# Shaping a nanobody against the toxin HigB-2

The surface this nanobody covers on the bacterial toxin HigB-2 runs from a helix with exposed aromatic and polar side chains, through a loop, to strands bearing lysine and arginine. All structures and binding effects described here are computed, and none is measured.

Target sequence: MHFIETSVFTRRIVELLSDDEYRELQAYLFNFPDAGKLIPGSGGLRKLRWSIAGTGRRGGVRVIYYWVVQQDIILFLFAFRKNERADLTPEQIRALRQVVEKEYP

Starting nanobody: DVQLVESGGGLVQPGGSLRLSCAASGFTISSYNMGWFRQAPGKEREFIGAINGKTGGTFYAVSVKGRFTISRDNSKNTLYLQMNSLRPEDTAVYYCAAMSFDNTPDLEEIDYWGQGTLVTVSS

In silico complex, binder last:
């Protein structure tokens, strides 16, 4: 399995998770690539709710990704904190879908 | 009727081993991602590992990695947790859990819980 990051994801994830925590997220998705819930109408984007068990002081992290099943690739698109008010808008979903379509038409 | 029944808990010495079982009824365990959680006295319930229902691939939390092994027997509809090199900090009630394939190991996302089995690690 290969993990590919957008530049915006790379900048956000270093703000949200330590290196060890990010490796743990990757290890989970290696074995559970379909763990993120499909975002309706997105063409296959998934939202993963990543909370480290037993660490109740940290807000959970939300990870938007696409799983390229045939190539066994996880494309990390975006990440944000649980207590950010905005879920993704339809416009933001469309923008992320366009990134996927450019890379995997 | 969906039911998860854990068994095999008990008292064990530090460095010892114990095998937990989780018998499922009312659903097929290979149709779910199955997981183990534990709750020590005065602490929140924590995720310790899971097995992918489709692939059999496993994940372990850092606190148990290398010491605990999750397995299953689909013909018996039973999930197992082999615990080796046990430490006093492993003392907890251990819970079996079923998660839909598109769920996370978040306590709020668990479809079914077992009743728990107590493991005590002390000299």
């Amino acid at each position: 399995m290969h993990f590919i990051e957008t530049s915006v994801f790379t900048r956000r994830i270093v703000e949200l998770l330590s290196d060890d925590e990010y490796r743990e997220l990757q290890a989970y998705l290696f074995n559970f690539p379909d763990a993120g819930k499909l975002i309706p109408g997105s063409g296959g984007l998934r939202k993963l709710r990543w909370s480290i068990a037993g660490t109740g002081r940290r807000g959970g992290v939300r990870v938007i990704y696409y799983w390229v099943v045939q190539q066994d690739i996880i494309l990390f698109l975006f990440a944000f904190r649980k207590n950010e008010r905005a879920d993704l808008t339809p416009e933001q979903i469309r923008a992320l879908r366009q990134v996927v379509e450019k890379e995997y038409p | 009727d969906v039911q998860l029944v854990e068994s095999g808990g008990g008292l064990v010495q530090p460095g010892g081993s114990l095998r937990l079982s989780c018998a499922a009824s009312g659903f097929t365990i290979s149709s779910y991602n199955m997981g183990w959680f534990r709750q020590a006295p005065g602490k929140e319930r924590e995720f310790i590992g899971a097995i992918n229902g489709k692939t059999g691939g496993t994940f372990y939390a850092v606190s148990v990695k290398g010491r605990f092994t999750i397995s299953r027997d689909n013909s018996k509809n039973t999930l197992y947790l082999q615990m080796n090199s046990l430490r006093p900090e492993d003392t907890a009630v251990y819970y079996c859990a079923a998660m839909s394939f598109d769920n996370t190991p978040d306590l709020e996302e668990i479809d079914y819980w077992g009743q728990g089995t107590l493991v005590t690690v002390s000299s």

Numbering is sequential along each chain and follows no antibody scheme. At the start, binder N33, F47, A50 and F59 gather around target Y28 and F32. In the CDR2 binding loop, N52 and T58 hydrogen-bond to target N31, and K54 pairs with target D34. In CDR3, T104 and P105 rest on target L48 and Y28 respectively, while E108 and E109 meet the basic strands.

Each mutant is built from, and compared with, the baseline, meaning the best design so far.

## CDR2 beside target N31 and F32

When binder substitution N52Q is modeled, the complex is greatly destabilized. The original asparagine hydrogen-bonds to the backbone of target N31 and lies against F32, whereas the mutant cannot be placed reliably. Glutamine carries the same amide one carbon farther out, so reach may matter as much as chemistry. The baseline keeps N52.

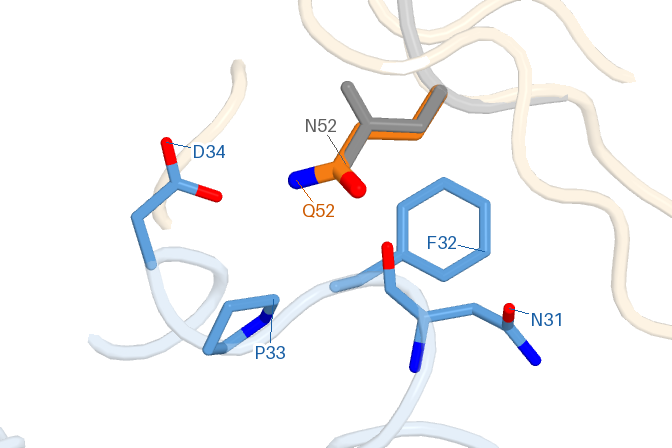
N52Q is overlaid on the earlier pose, with the old side chain gray, the new one orange, and target N31, F32, P33 and D34 blue. In every panel, a dashed line is a polar contact in that particular model; a bond that most other predictions lack is treated as absent in the text.

Due to N52Y, the predicted interaction is severely undermined. No dependable binding arrangement emerges, so the new contacts are unknown. A bulky phenol ring probably cannot reproduce asparagine's close approach to the target backbone, and the substitution is dropped.

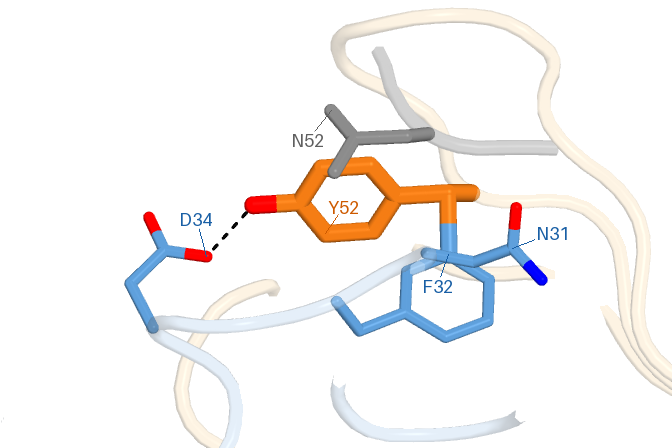
Binder N52Y is shown with target N31, F32 and D34.

For G57S, the direction of predicted binding is upward. Glycine only grazes target N31 and F32, while serine settles against N31, plausibly filling a small gap. Farther away, binder D102 gains a salt bridge to target K37 as E109 loses its own, and binder T104 meets target A35, so the benefit may not be wholly local. G57S joins the baseline.

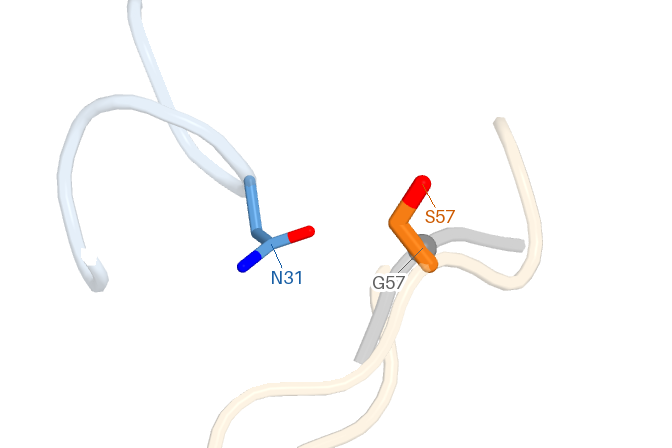
Binder G57S appears beside target N31.

## CDR3 around target K37 and R49

Modeling F101R gives a less stable complex. Both side chains make only glancing contact with target D34 and A35. However, binder K54 loses its salt bridge to D34, and binder D102 and N103 lose their polar links to target K37. Added positive charge may disturb these pairings without forming a useful one itself. F101 stays.

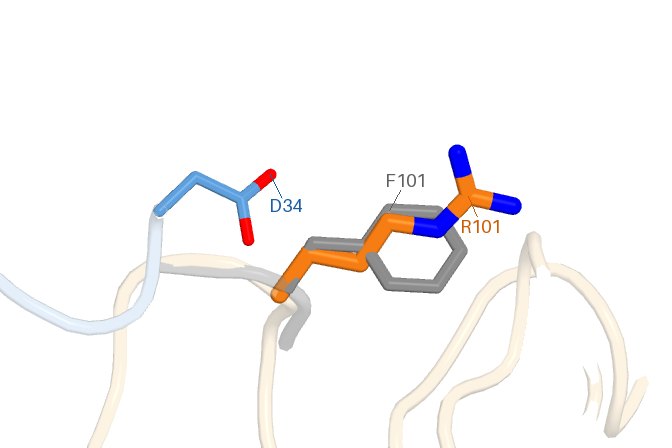
Binder F101R is shown near target D34.

Due to N103G, the predicted interaction is reinforced. Asparagine's hydrogen bond to target K37 disappears, and glycine merely brushes Y28, A35 and K37. Binder T104 also leaves target A35, but binder D106 gains a salt bridge to target R49. Glycine's small size and backbone freedom may let the loop sit better, outweighing the lost bond. The baseline now carries G57S and N103G.

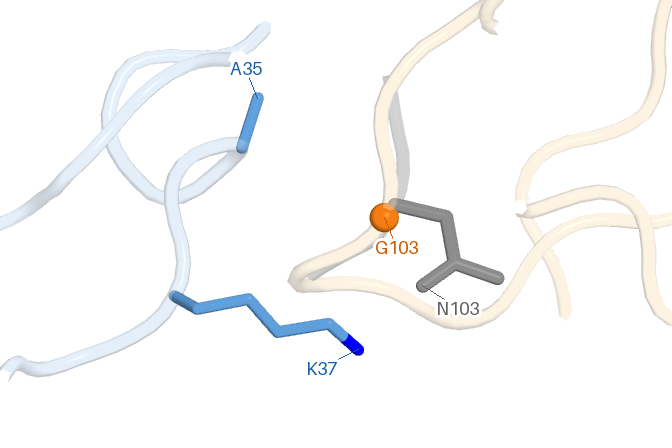
Binder N103G appears with target A35 and K37.

For E108D, predicted binding shows essentially no change. Glutamate and the shorter aspartate both form a salt bridge with target R49, suggesting that this position tolerates either length of acid. With nothing gained, the baseline retains E108.

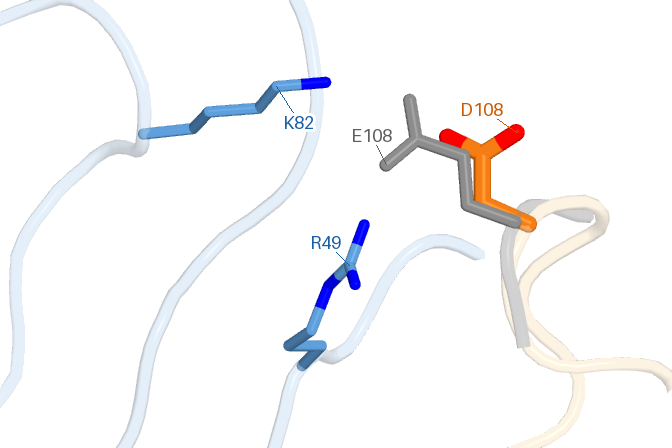
Binder E108D is shown with target R49 and K82.

## Both loops along the target's N31 to K37 stretch

When K54Y is modeled, the complex is strongly destabilized. The binder's lysine forms a salt bridge with target D34, and the tyrosine mutant has no trustworthy placement. A neutral ring cannot replace that charge pairing, and its bulk may add to the cost. K54 remains.

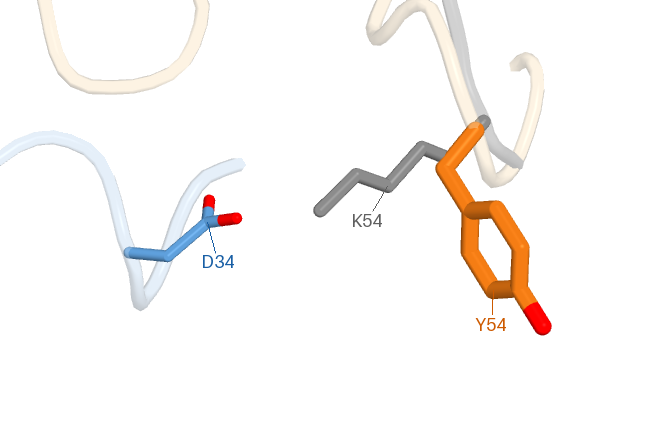
Binder K54Y appears beside target D34.

With N52S, the computed interaction is badly undermined. Serine still touches target F32 but lacks the hydrogen bond to the N31 backbone, probably because it is too short. Contact with the ring therefore seems insufficient without the polar anchor, and asparagine is kept.

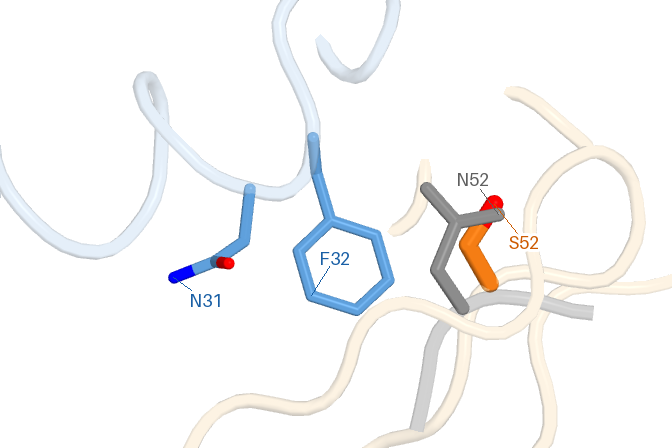
Binder N52S is shown with target N31 and F32.

S100R sends predicted binding sharply downward. Serine sits at the fringe of target K37, while arginine finds no lasting partner on the target, and binder D102 loses its salt bridge to K37. A large cation may repel the target lysine or compete for the binder's own aspartate. The baseline is unchanged.

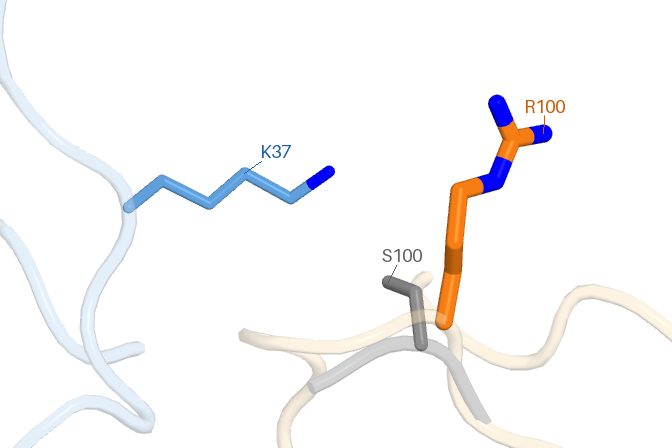
Binder S100R appears near target K37.

Modeling G103D greatly destabilizes the complex. Glycine lies lightly against target Y28, A35 and K37, but the mutant's position is too uncertain to interpret. Although an acid looks attractive near a lysine, both aspartate and asparagine fare worse than glycine here, suggesting a need for space or backbone flexibility. G103 stays.

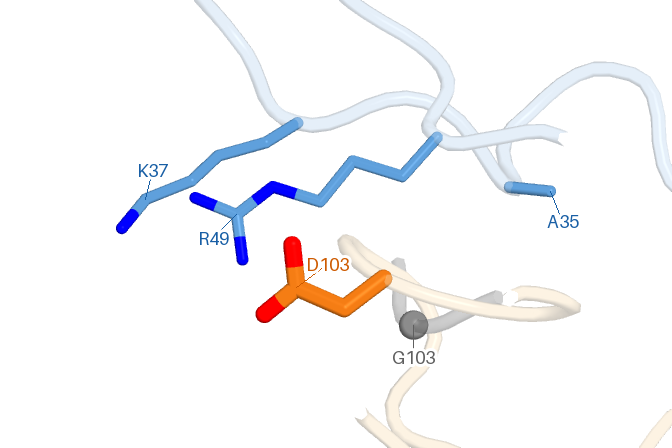
Binder G103D is shown with target A35, K37 and R49.

Due to T55L, the predicted interaction is much weakened. Threonine scarcely reaches target N31, whereas leucine leans on target P33. Binder S57 gains a hydrogen bond to the N31 backbone, and binder L107 meets target A53. In exchange, binder F47 leaves target Y28, binder K54 loses its salt bridge to target D34, and the backbone of binder V62 loses a hydrogen bond to target E24. Leucine may shift the nanobody away from more valuable contacts, and it is not carried forward.

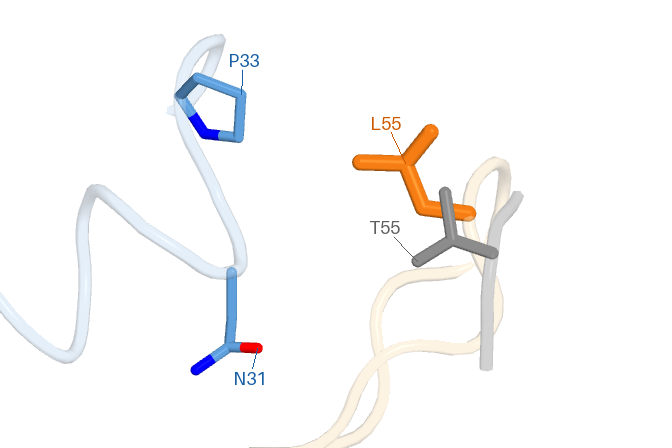
Binder T55L appears with target N31 and P33.

## CDR3 against the target backbone

For T104S, predicted binding moves upward. Threonine contacts target L48 and hydrogen-bonds to the R49 backbone. Serine keeps that bond, rests against R49 instead of L48, and adds a main-chain hydrogen bond with the backbone of target A35. Binder D102 likewise pairs its backbone with that of target K37, while binder F59 and D106 gain packing against target W50 and R49 respectively. Removing threonine's methyl branch plausibly lets the loop lie closer. T104S enters the baseline.

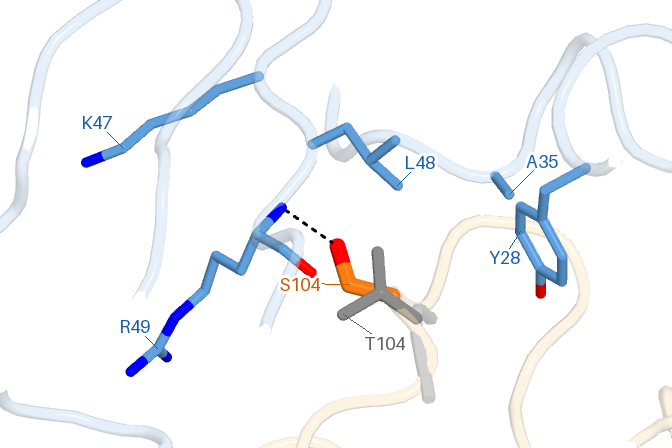
Binder T104S is shown among target Y28, A35, K47, L48 and R49.

When D102A is modeled, the complex is destabilized. Aspartate holds target K37 through a salt bridge, packing and backbone hydrogen bonding, while alanine only skims target D34 through K37 and R46. A new backbone bond between binder G103 and target A35 apparently cannot compensate, so D102 is retained.

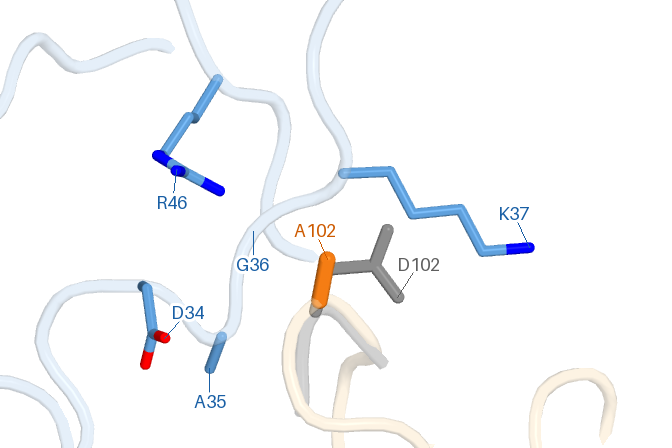
Binder D102A appears with target D34, A35, G36, K37 and R46.

## Around the target's aromatic side chains

Due to N52I, the predicted interaction is severely undermined, and no reliable pose is found. Isoleucine might seem a good neighbor for target F32, but its branched hydrocarbon cannot hydrogen-bond to the N31 backbone. Together with glutamine, tyrosine and serine, it points to a need for an amide at just asparagine's length. N52 stays.

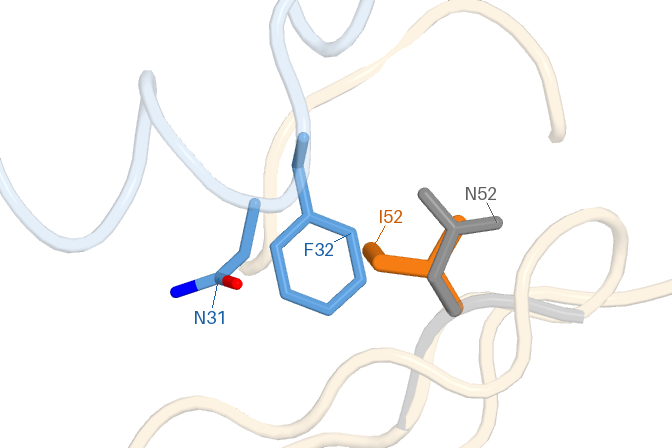
Binder N52I is overlaid on the earlier pose beside target N31 and F32.

For P105M, predicted binding falls steeply. Proline nestles against target Y28 and W50, while the methionine mutant cannot be positioned with confidence. Proline's ring suits aromatic faces and restrains the loop, and a flexible chain probably cannot do both jobs. The baseline keeps P105.

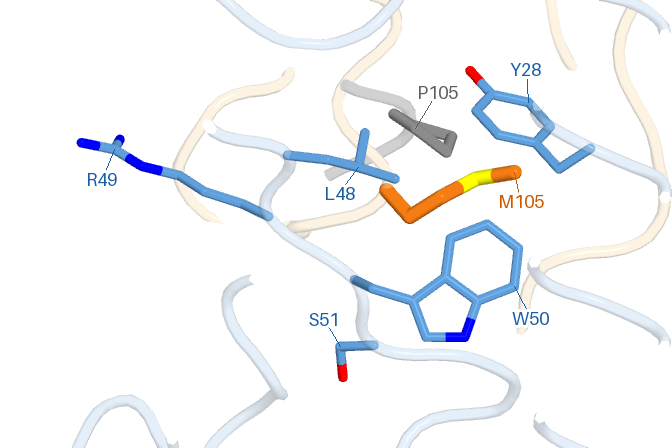
Binder P105M is shown with target Y28, L48, R49, W50 and S51.

## CDR3 on either side of target R49

When E109Y is modeled, the complex becomes far less stable. Tyrosine still lies against target R49 but replaces the salt bridge with a hydrogen bond. Binder F59 also loses target W50, and binder D102 loses its salt bridge and backbone bond to target K37. Lost charge and added bulk may together unsettle the interface, and the mutant is set aside.

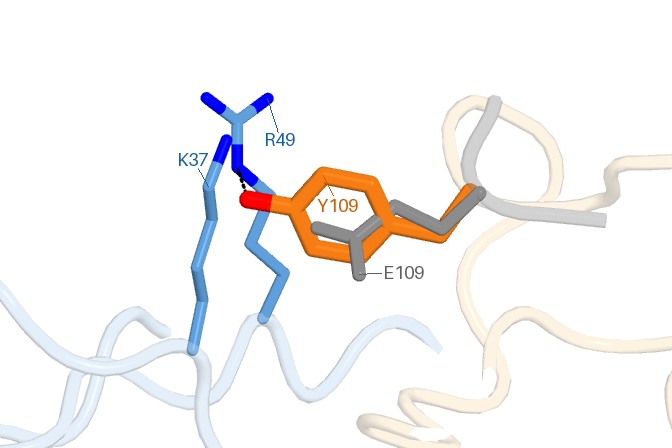
Binder E109Y appears with target K37 and R49.

With S104G, the predicted interaction is about as strong as before. Serine's hydrogen bonds give way to faint contact with target Y28, A35, L48 and R49, and binder G103 takes over the backbone bond to A35. Binder D102 loses its backbone bond to target K37, and binder E109 its salt bridge to R49. The contacts do not explain the even outcome, though it fits the idea that shedding threonine's branch matters more than keeping a hydroxyl. S104 remains.

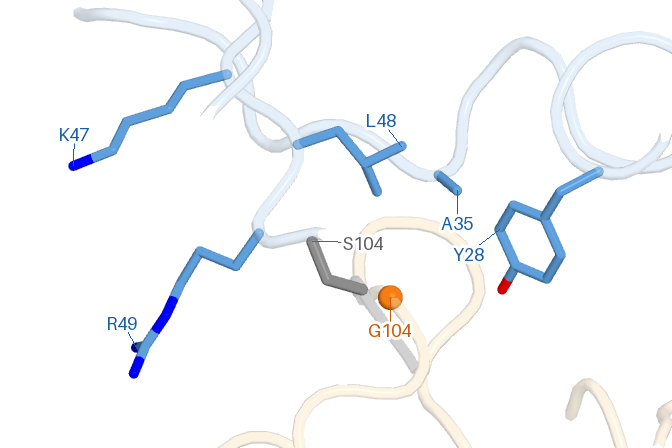
Binder S104G is shown among target Y28, A35, K47, L48 and R49.

For E109G, the direction of predicted binding is downward. Glycine gives up the salt bridge and hardly reaches target R49. Binder P105 gains contact with target I52, but binder F59 leaves target W50, and binder D102 and S104 lose their backbone bonds to target K37 and A35. Both neutral replacements at this position fare worse than glutamate, suggesting that its charge helps seat CDR3. E109 is kept.

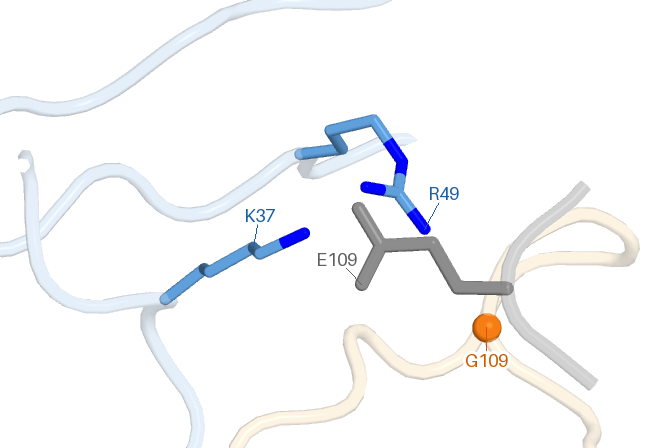
Binder E109G appears with target K37 and R49.

## The whole interface

The best design carries G57S, N103G and T104S. It is predicted to bind far better than the starting nanobody, and its interface is modeled with confidence.

Final nanobody: DVQLVESGGGLVQPGGSLRLSCAASGFTISSYNMGWFRQAPGKEREFIGAINGKTGSTFYAVSVKGRFTISRDNSKNTLYLQMNSLRPEDTAVYYCAAMSFDGSPDLEEIDYWGQGTLVTVSS

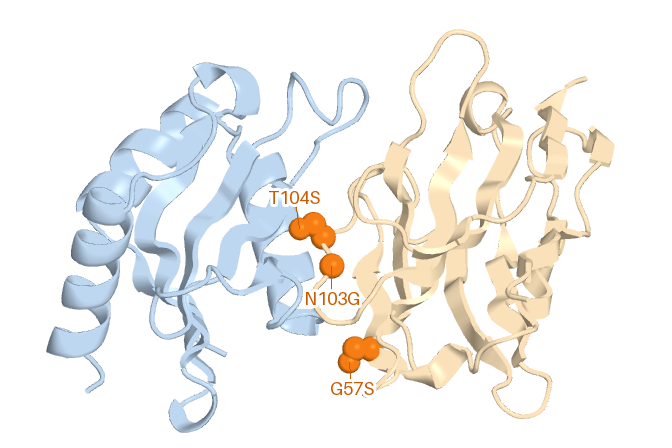
The final complex shows the target in pale blue and the binder in pale orange, with side chains that differ from the start as orange spheres.

Over the target's aromatic patch of Y28, F32 and W50, the predictions favor a binder with proline at 105. Binder N33, F47, A50 and F59 also cover this patch, although no mutant tests them. In CDR2, the predictions favor asparagine at 52 for the target's N31 backbone, lysine at 54 for target D34, and serine over glycine at 57.

Facing the basic strands, they favor an acidic CDR3, with D102 on target K37 and D106, E108 and E109 around target R49. Aspartate serves about equally at 108. Between these acids, small residues are preferred: glycine at 103, and serine or glycine at 104.

The predictions argue against arginine at binder positions 100 and 101, leucine at 55, replacing N52 or P105, and removing the charge of K54, D102 or E109. Overall, they favor matched charges and compact side chains that let the loops approach the target's backbone.